The target was a protein from Gemmiger annotated as a PTS HPr component phosphorylation site. The site for the binder, a nanobody, was a patch of beta strands and adjoining loops. All the structures and binding effects described here were inferred by computation, and none was measured.

Target sequence: MVAHLLTASRAPGSTLDTGAEDAADCVRLFWRSFIMVKQVKVSNFTEVKGIVSAAAKCYNDVGVHDMKGSIADAKSILGMMSLDYSHPVKIVCEDERDLNSVVNAIKQ

Starting nanobody: QVQLQESGGGLVQAGGSLRLSCAASERLSSLVSMGWFRQGPGKEREFAAAISLVVDITYYADSVKGRFTISRDNDKNTVYLQMNSLKPDDTAVYYCAASPLRRFGPGRLERNYDYWGQGTQVTVSS

Predicted structure:
């Protein structure tokens, strides 16, 4: 996976404004930007709460995937409690800074 | 608009193997998930296997775990289902499904997939 900034230094609306077609709008806005992934081992409830607290401060959505294909909203404690933590989980975000803030929360 | 085309179905004897292919009309990098569902005679359609393409996680129904393997080929925009040690109970129409959206909850639910292929028949004789 390659990290790439689609932010203000590159007028993101210009791609949508110059030629966006109807069929691409929702999907491209959601998945056109970079998808950053980091794998983490979550060992206890304190770390789950740390993830939720950090994600709540993020502008972007943060997703967490377990090894059984379940996906949780990292901003939702109830969603996060439904995951299988017997294996490392993968944290997903479109923005590297938001991703790092969530991952770093469990290292402290 | 994602179009999915399955291939590789057919008649096979019990204990045999078959590989299904599902070619997508878009790059796999534009999709969140792809999976296989199957519907046997007189049964409701059920989950078989899926891959979370963004995070590269594969997962399976208990009835096929250890016998089926899902894999991807990004260059061909194709997902495969390798089916080994086939049993008569595996007889079904196999549907490829895909979603470009990240949805919360279990990845085995049919409502989490927006695009569906026409299905390919797999028949396992005893």
């Amino acid at each position: 996976m390659v990290a790439h900034l689609l932010t203000a230094s590159r007028a993101p609306g210009s791609t949508l404004d110059t030629g966006a077609e109807d069929a691409a709008d929702c999907v491209r806005l959601f998945w056109r930007s970079f998808i950053m992934v980091k794998q983490v081992k979550v060992s206890n409830f304190t770390e789950v709460k740390g993830i939720v607290s950090a994600a709540a401060k993020c502008y972007n959505d943060v997703g967490v995937h377990d090894m059984k294909g379940s996906i949780a909203d990292a901003k939702s404690i109830l969603g996060m409690m439904s995951l299988d933590y017997s294996h490392p989980v993968k944290i997903v975000c479109e923005d590297e800074r938001d991703l790092n803030s969530v991952v770093n929360a469990i290292k402290q | 608009q994602v179009q999915l085309q399955e291939s590789g179905g057919g008649l096979v004897q019990a204990g045999g193997s078959l590989r299904l292919s599902c070619a997508a009309s878009e790059r796999l990098s534009s999709l969140v998930s792809m999976g296989w569902f199957r519907q046997g005679p007189g049964k409701e359609r059920e989950f078989a296997a899926a891959i979370s393409l963004v995070v590269d996680i594969t997962y399976y129904a208990d009835s096929v775990k250890g016998r089926f393997t899902i894999s991807r080929d990004n260059d061909k925009n194709t997902v495969y289902l390798q089916m080994n040690s086939l049993k008569p109970d595996d007889t079904a129409v196999y549907y490829c499904a895909a979603s470009p959206l990240r949805r919360f909850g279990p990845g085995r639910l049919e409502r989490n997939y927006d695009y569906w292929g026409q299905g390919t028949q797999v028949t396992v004789s005893s």

Residues are numbered sequentially along each chain, with no antibody scheme. At the start, the nanobody's CDR2 lay against target residues including His65, Met67 and Lys90, while its CDR3 paired backbone to backbone with target Gly69 and Ile71. Each mutant was made from the best design so far, the reference, and compared with it.

## Aspartate at 52

With aspartate in place of Ser52 in CDR2, predicted affinity rose, and this mutant became the reference. The serine had only grazed target His65 and Gly69. The aspartate hydrogen-bonded to His65, and the nanobody shifted on the site. A carboxylate is a good acceptor for a histidine's ring NH, which probably explained the gain.

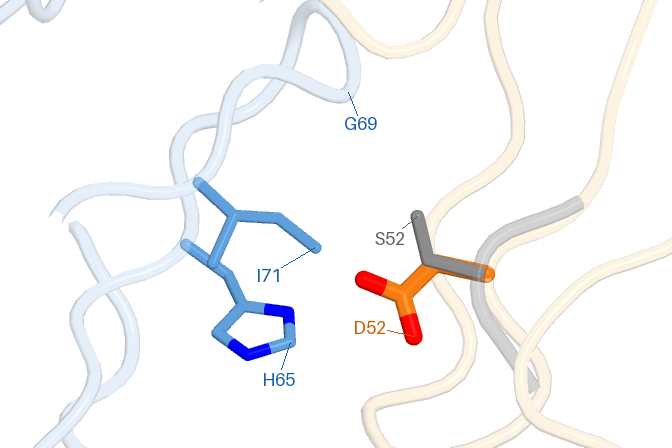
Aspartate (orange) in place of Ser52 (gray), with target His65, Gly69 and Ile71 in blue. Only one of the repeated predictions is pictured each time, with dashes for its possible hydrogen bonds; the text follows the consensus of the predictions, so the two can differ.

## Isoleucine at 107

Isoleucine in place of Gly107, in CDR3, came out ahead in the prediction and was carried forward. The backbone hydrogen bond to target Gly69 survived, and the new side chain also rested against that residue.

The pose moved as well. Binder Tyr59 gained a hydrogen bond to the Gly69 backbone, while binder Val55 lost its contact with target Val37 and its backbone hydrogen bond to target Lys90. Binder Ile57 also left Lys90. The closer fit around Gly69 apparently outweighed these losses.

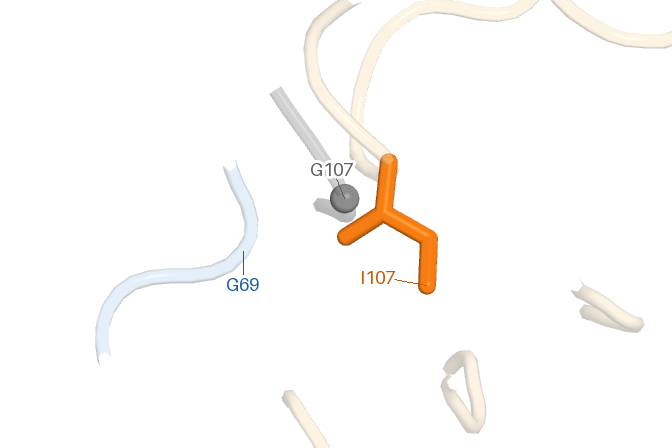
Isoleucine in place of Gly107, beside target Gly69.

## Glycine at 106

Glycine in place of Pro106 scored far below the reference. The proline had made only slight contact with target Gly69 and Ser70, yet the mutant could not be placed reliably on the target. Position 106 sat between the two CDR3 residues that paired with the target backbone, so a flexible glycine may have loosened that stretch.

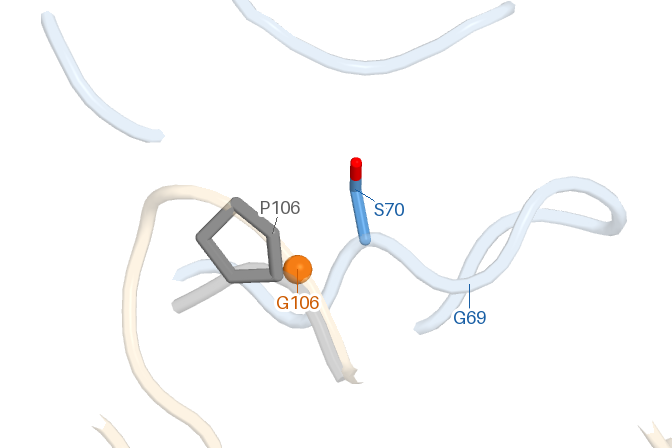
Glycine in place of Pro106, laid onto the earlier pose, with target Gly69 and Ser70.

## Leucine at 106

With leucine in place of Pro106, predicted affinity fell sharply, and proline stayed. No dependable binding mode emerged. Leucine presumably gave up the ring's restraint on the backbone while offering nothing to the hydroxyl of nearby target Ser70.

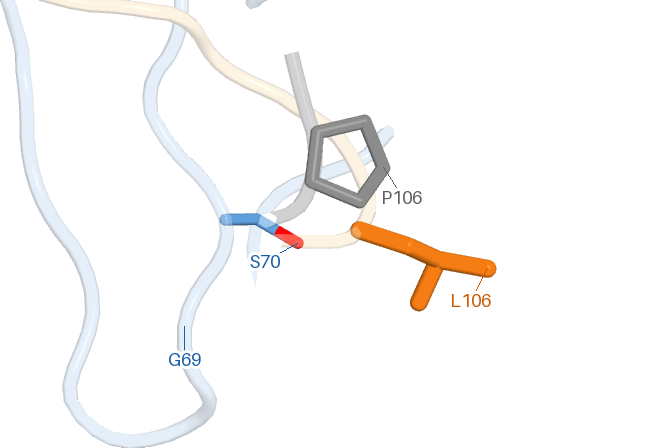
Leucine in place of Pro106, overlaid on the earlier pose near target Gly69 and Ser70.

## Valine at 104

Valine in place of Phe104, in CDR3, was predicted to be harmless but no real help, so phenylalanine was kept. The ring had covered target Val62, Ile71, Ala72 and Asp73. Valine held all but Val62, and binder Val32 in CDR1 picked up a contact with Ile71. A smaller hydrophobic side chain seemed sufficient on this strand.

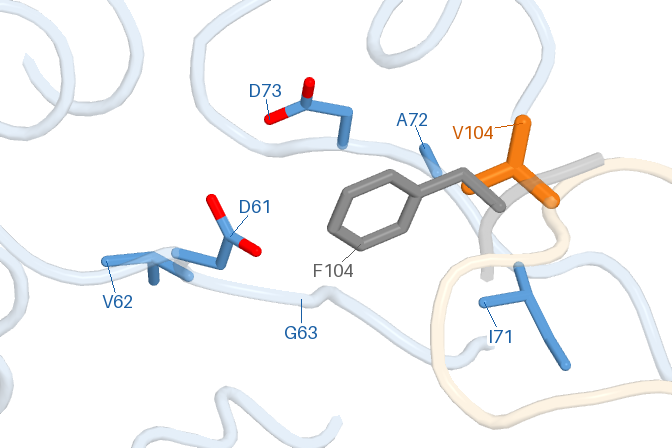
Valine in place of Phe104, with target residues including Val62, Ile71, Ala72 and Asp73.

## Proline at 107

Proline in place of Ile107 badly underperformed the reference in silico. The isoleucine had both touched target Gly69 and bonded to its backbone, whereas the mutant had no trustworthy pose. Proline lacks an amide hydrogen and restricts the backbone, and either feature could have spoiled the pairing.

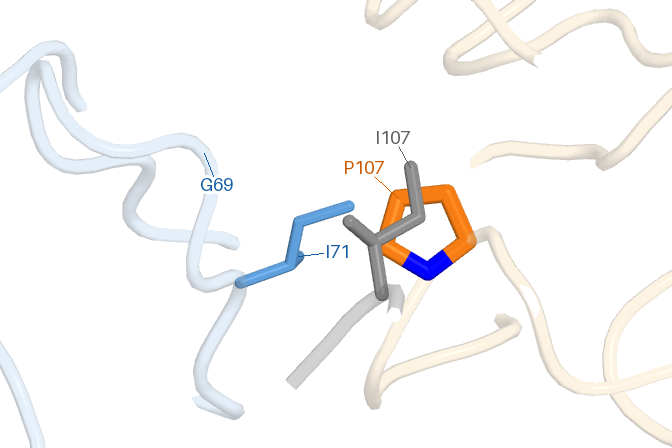
Proline in place of Ile107, near target Gly69 and Ile71.

## Proline at 52

Proline in place of Asp52 came out far behind in the prediction. The aspartate had hydrogen-bonded to target His65, which a proline side chain cannot do, and the nanobody's placement became uncertain. The ring may also have distorted CDR2.

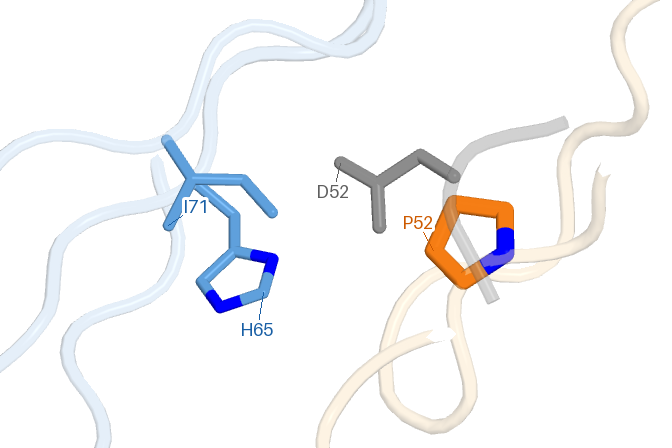
Proline in place of Asp52, with target His65 and Ile71.

## Arginine at 105

Arginine in place of Gly105, in CDR3, was predicted to be very harmful. The glycine had formed a backbone hydrogen bond with target Ile71, and the mutant gave no convincing complex. Such a close approach may have left no room for a long side chain, or required backbone angles that glycine adopts most easily.

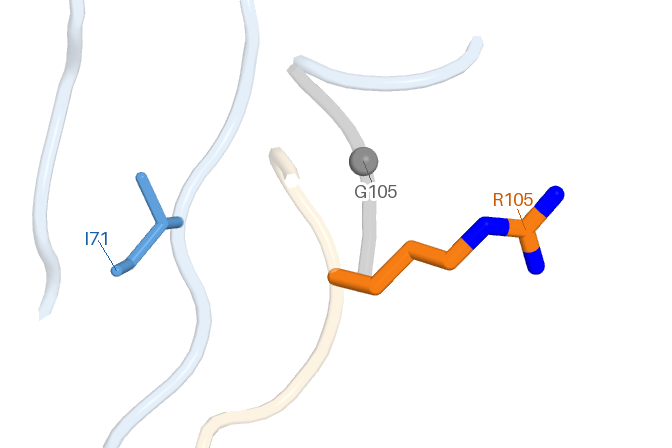
Arginine in place of Gly105, beside target Ile71.

## Asparagine at 106

Asparagine in place of Pro106 outperformed the reference in silico and was carried forward. Where proline had merely brushed target Gly69 and Ser70, asparagine hydrogen-bonded to Ser70. Binder Val32 and Ile107 also settled against target Ile71. A compact amide suits a serine neighbour, and the new bond plausibly repaid the loss of proline's rigidity, as glycine and leucine had not.

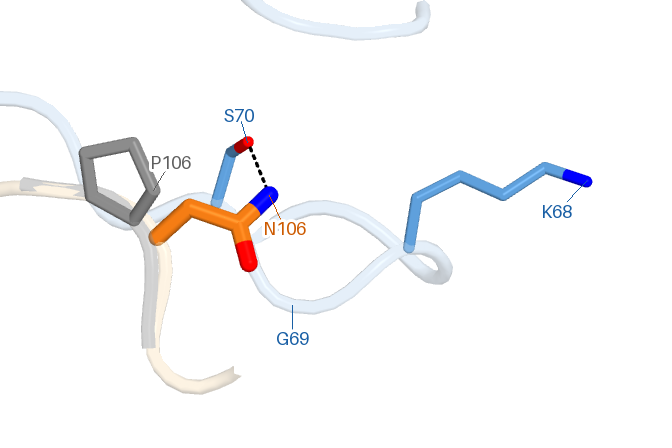
Asparagine in place of Pro106, with target Lys68, Gly69 and Ser70.

## Phenylalanine at 105

With phenylalanine in place of Gly105, predicted affinity fell steeply. Glycine's backbone pairing with target Ile71 gave way to a pose too uncertain to interpret. Since an aromatic side chain fared as poorly as a charged one, the likely problem was bulk or backbone geometry.

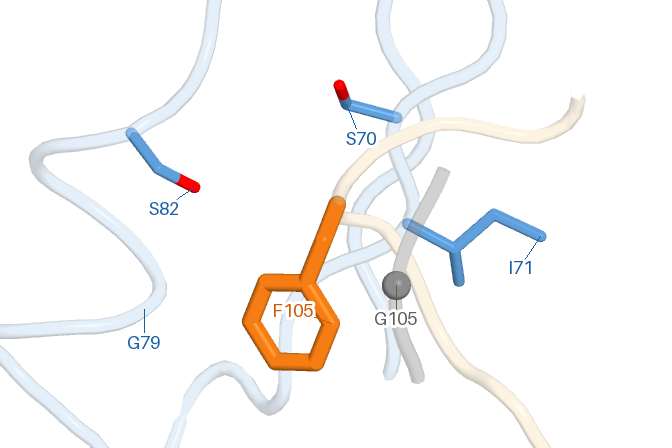
Phenylalanine in place of Gly105, laid onto the earlier pose, with target Ser70, Ile71, Gly79 and Ser82.

## Leucine at 52

Leucine in place of Asp52 scored far below the reference, and no reliable pose was found. Leucine resembles aspartate in its branching, but its side chain cannot hydrogen-bond to target His65. This suggested that polarity mattered here more than filling space.

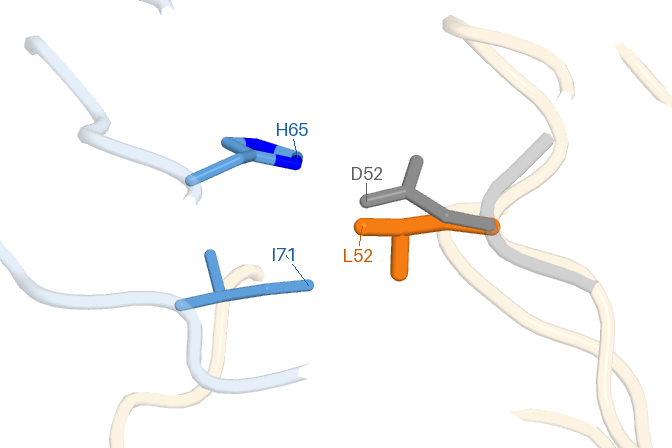
Leucine in place of Asp52, overlaid on the earlier pose beside target His65 and Ile71.

## Proline at 101

Proline in place of Leu101, in CDR3, came out a long way behind in the prediction. Leucine had scarcely reached target Ile35, and proline made no consistent contact with the target. However, the pose changed, and binder Val32 and Ile107 both lost their hold on target Ile71. The damage was probably indirect, through a reshaped loop.

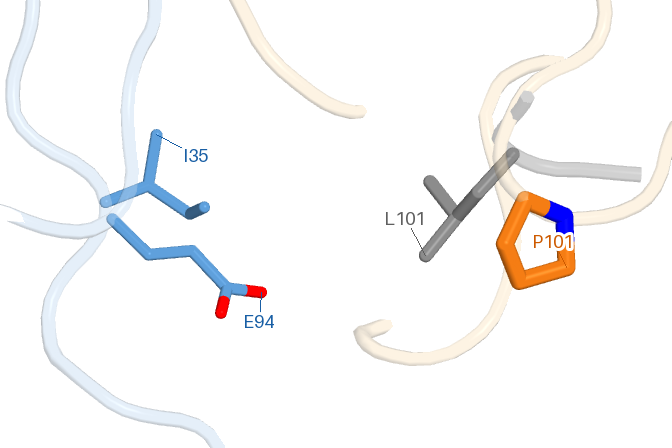
Proline in place of Leu101, with target Ile35 and Glu94.

## Phenylalanine at 107

Phenylalanine in place of Ile107 was predicted to be severely harmful. Isoleucine had fitted against target Gly69 and Ile71 while keeping its backbone bond to Gly69, but the mutant had no well-defined position. Both side chains are hydrophobic, so the ring's size or shape was the likelier obstacle.

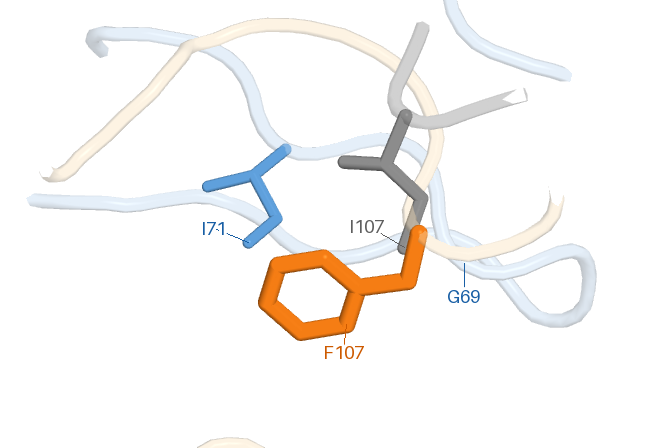
Phenylalanine in place of Ile107, near target Gly69 and Ile71.

## Tryptophan at 106

Tryptophan in place of Asn106 greatly underperformed the reference in silico. It removed the asparagine that had bonded to target Ser70, and no credible complex was modelled. The large indole may have been hard to accommodate beside the paired backbones.

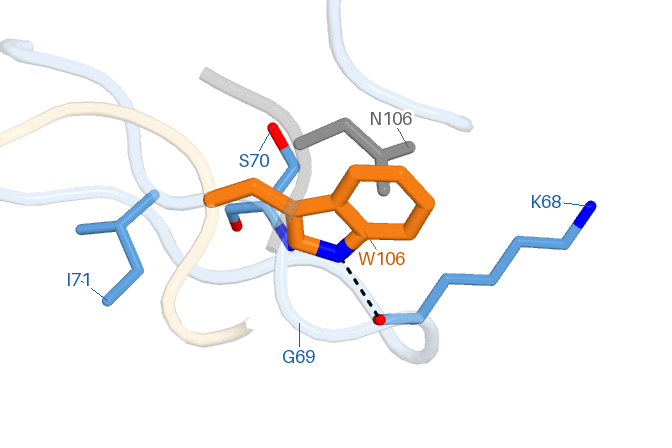
Tryptophan in place of Asn106, with target Lys68, Gly69, Ser70 and Ile71.

## Tyrosine at 106

With tyrosine in place of Asn106, predicted affinity fell by a wide margin, so asparagine remained. Tyrosine leaned on target Gly69 but made no hydrogen bond to Ser70, and binder Arg102 lost its salt bridge with target Asp61. The added packing seemed a poor exchange for those polar interactions.

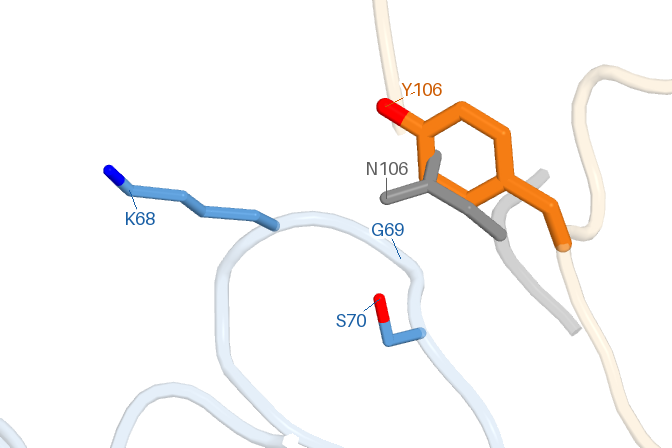
Tyrosine in place of Asn106, with target Lys68, Gly69 and Ser70.

## Valine at 59

Valine in place of Tyr59, in CDR2, scored about level with the reference and was not adopted. Tyrosine had lain across target Met67, Lys68 and Gly69 and hydrogen-bonded to the Gly69 backbone. Valine, in a shifted pose, touched only Lys68. The contacts did not explain why this cost so little.

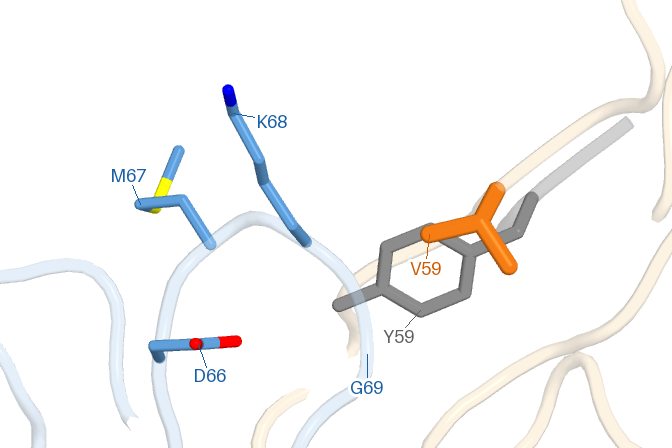
Valine in place of Tyr59, with target Asp66, Met67, Lys68 and Gly69.

## The design and its interface

The best design overall carried aspartate in place of Ser52, asparagine in place of Pro106 and isoleucine in place of Gly107. It came out far ahead of the starting nanobody in the prediction, with a confidently modelled interface.

Final sequence: QVQLQESGGGLVQAGGSLRLSCAASERLSSLVSMGWFRQGPGKEREFAAAIDLVVDITYYADSVKGRFTISRDNDKNTVYLQMNSLKPDDTAVYYCAASPLRRFGNIRLERNYDYWGQGTQVTVSS

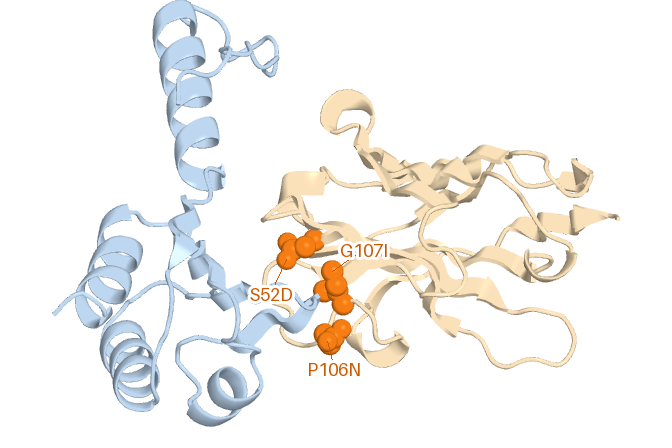
The whole final complex, with the target pale blue, the nanobody pale orange and the side chains that differ from the start as orange spheres.

For this target, the predictions favored a CDR3 running backbone to backbone along target Gly69 to Ile71. That stretch did best with glycine at binder position 105, a compact hydrogen-bonding asparagine at 106 for target Ser70, and a branched aliphatic isoleucine at 107. In CDR2, they favored a small polar acceptor at 52, with aspartate facing target His65.

Around this core, binder Arg102 formed a salt bridge with target Asp61, and binder Arg108 bonded to the backbone of target Lys68. Binder Val54, Val55 and Ile57 supplied hydrophobic contacts around target His65, Met67, Lys90 and Val92. None of those binder positions was varied. Positions 59 and 104 were forgiving, each accepting valine in place of an aromatic residue.

The predictions argued against proline at 52, 101 or 107, leucine at 52, bulky side chains at 105, glycine, leucine or large aromatics at 106, and phenylalanine at 107. Overall, they favored preserving the backbone pairing and adding modestly sized side chains matched to their neighbours on the target.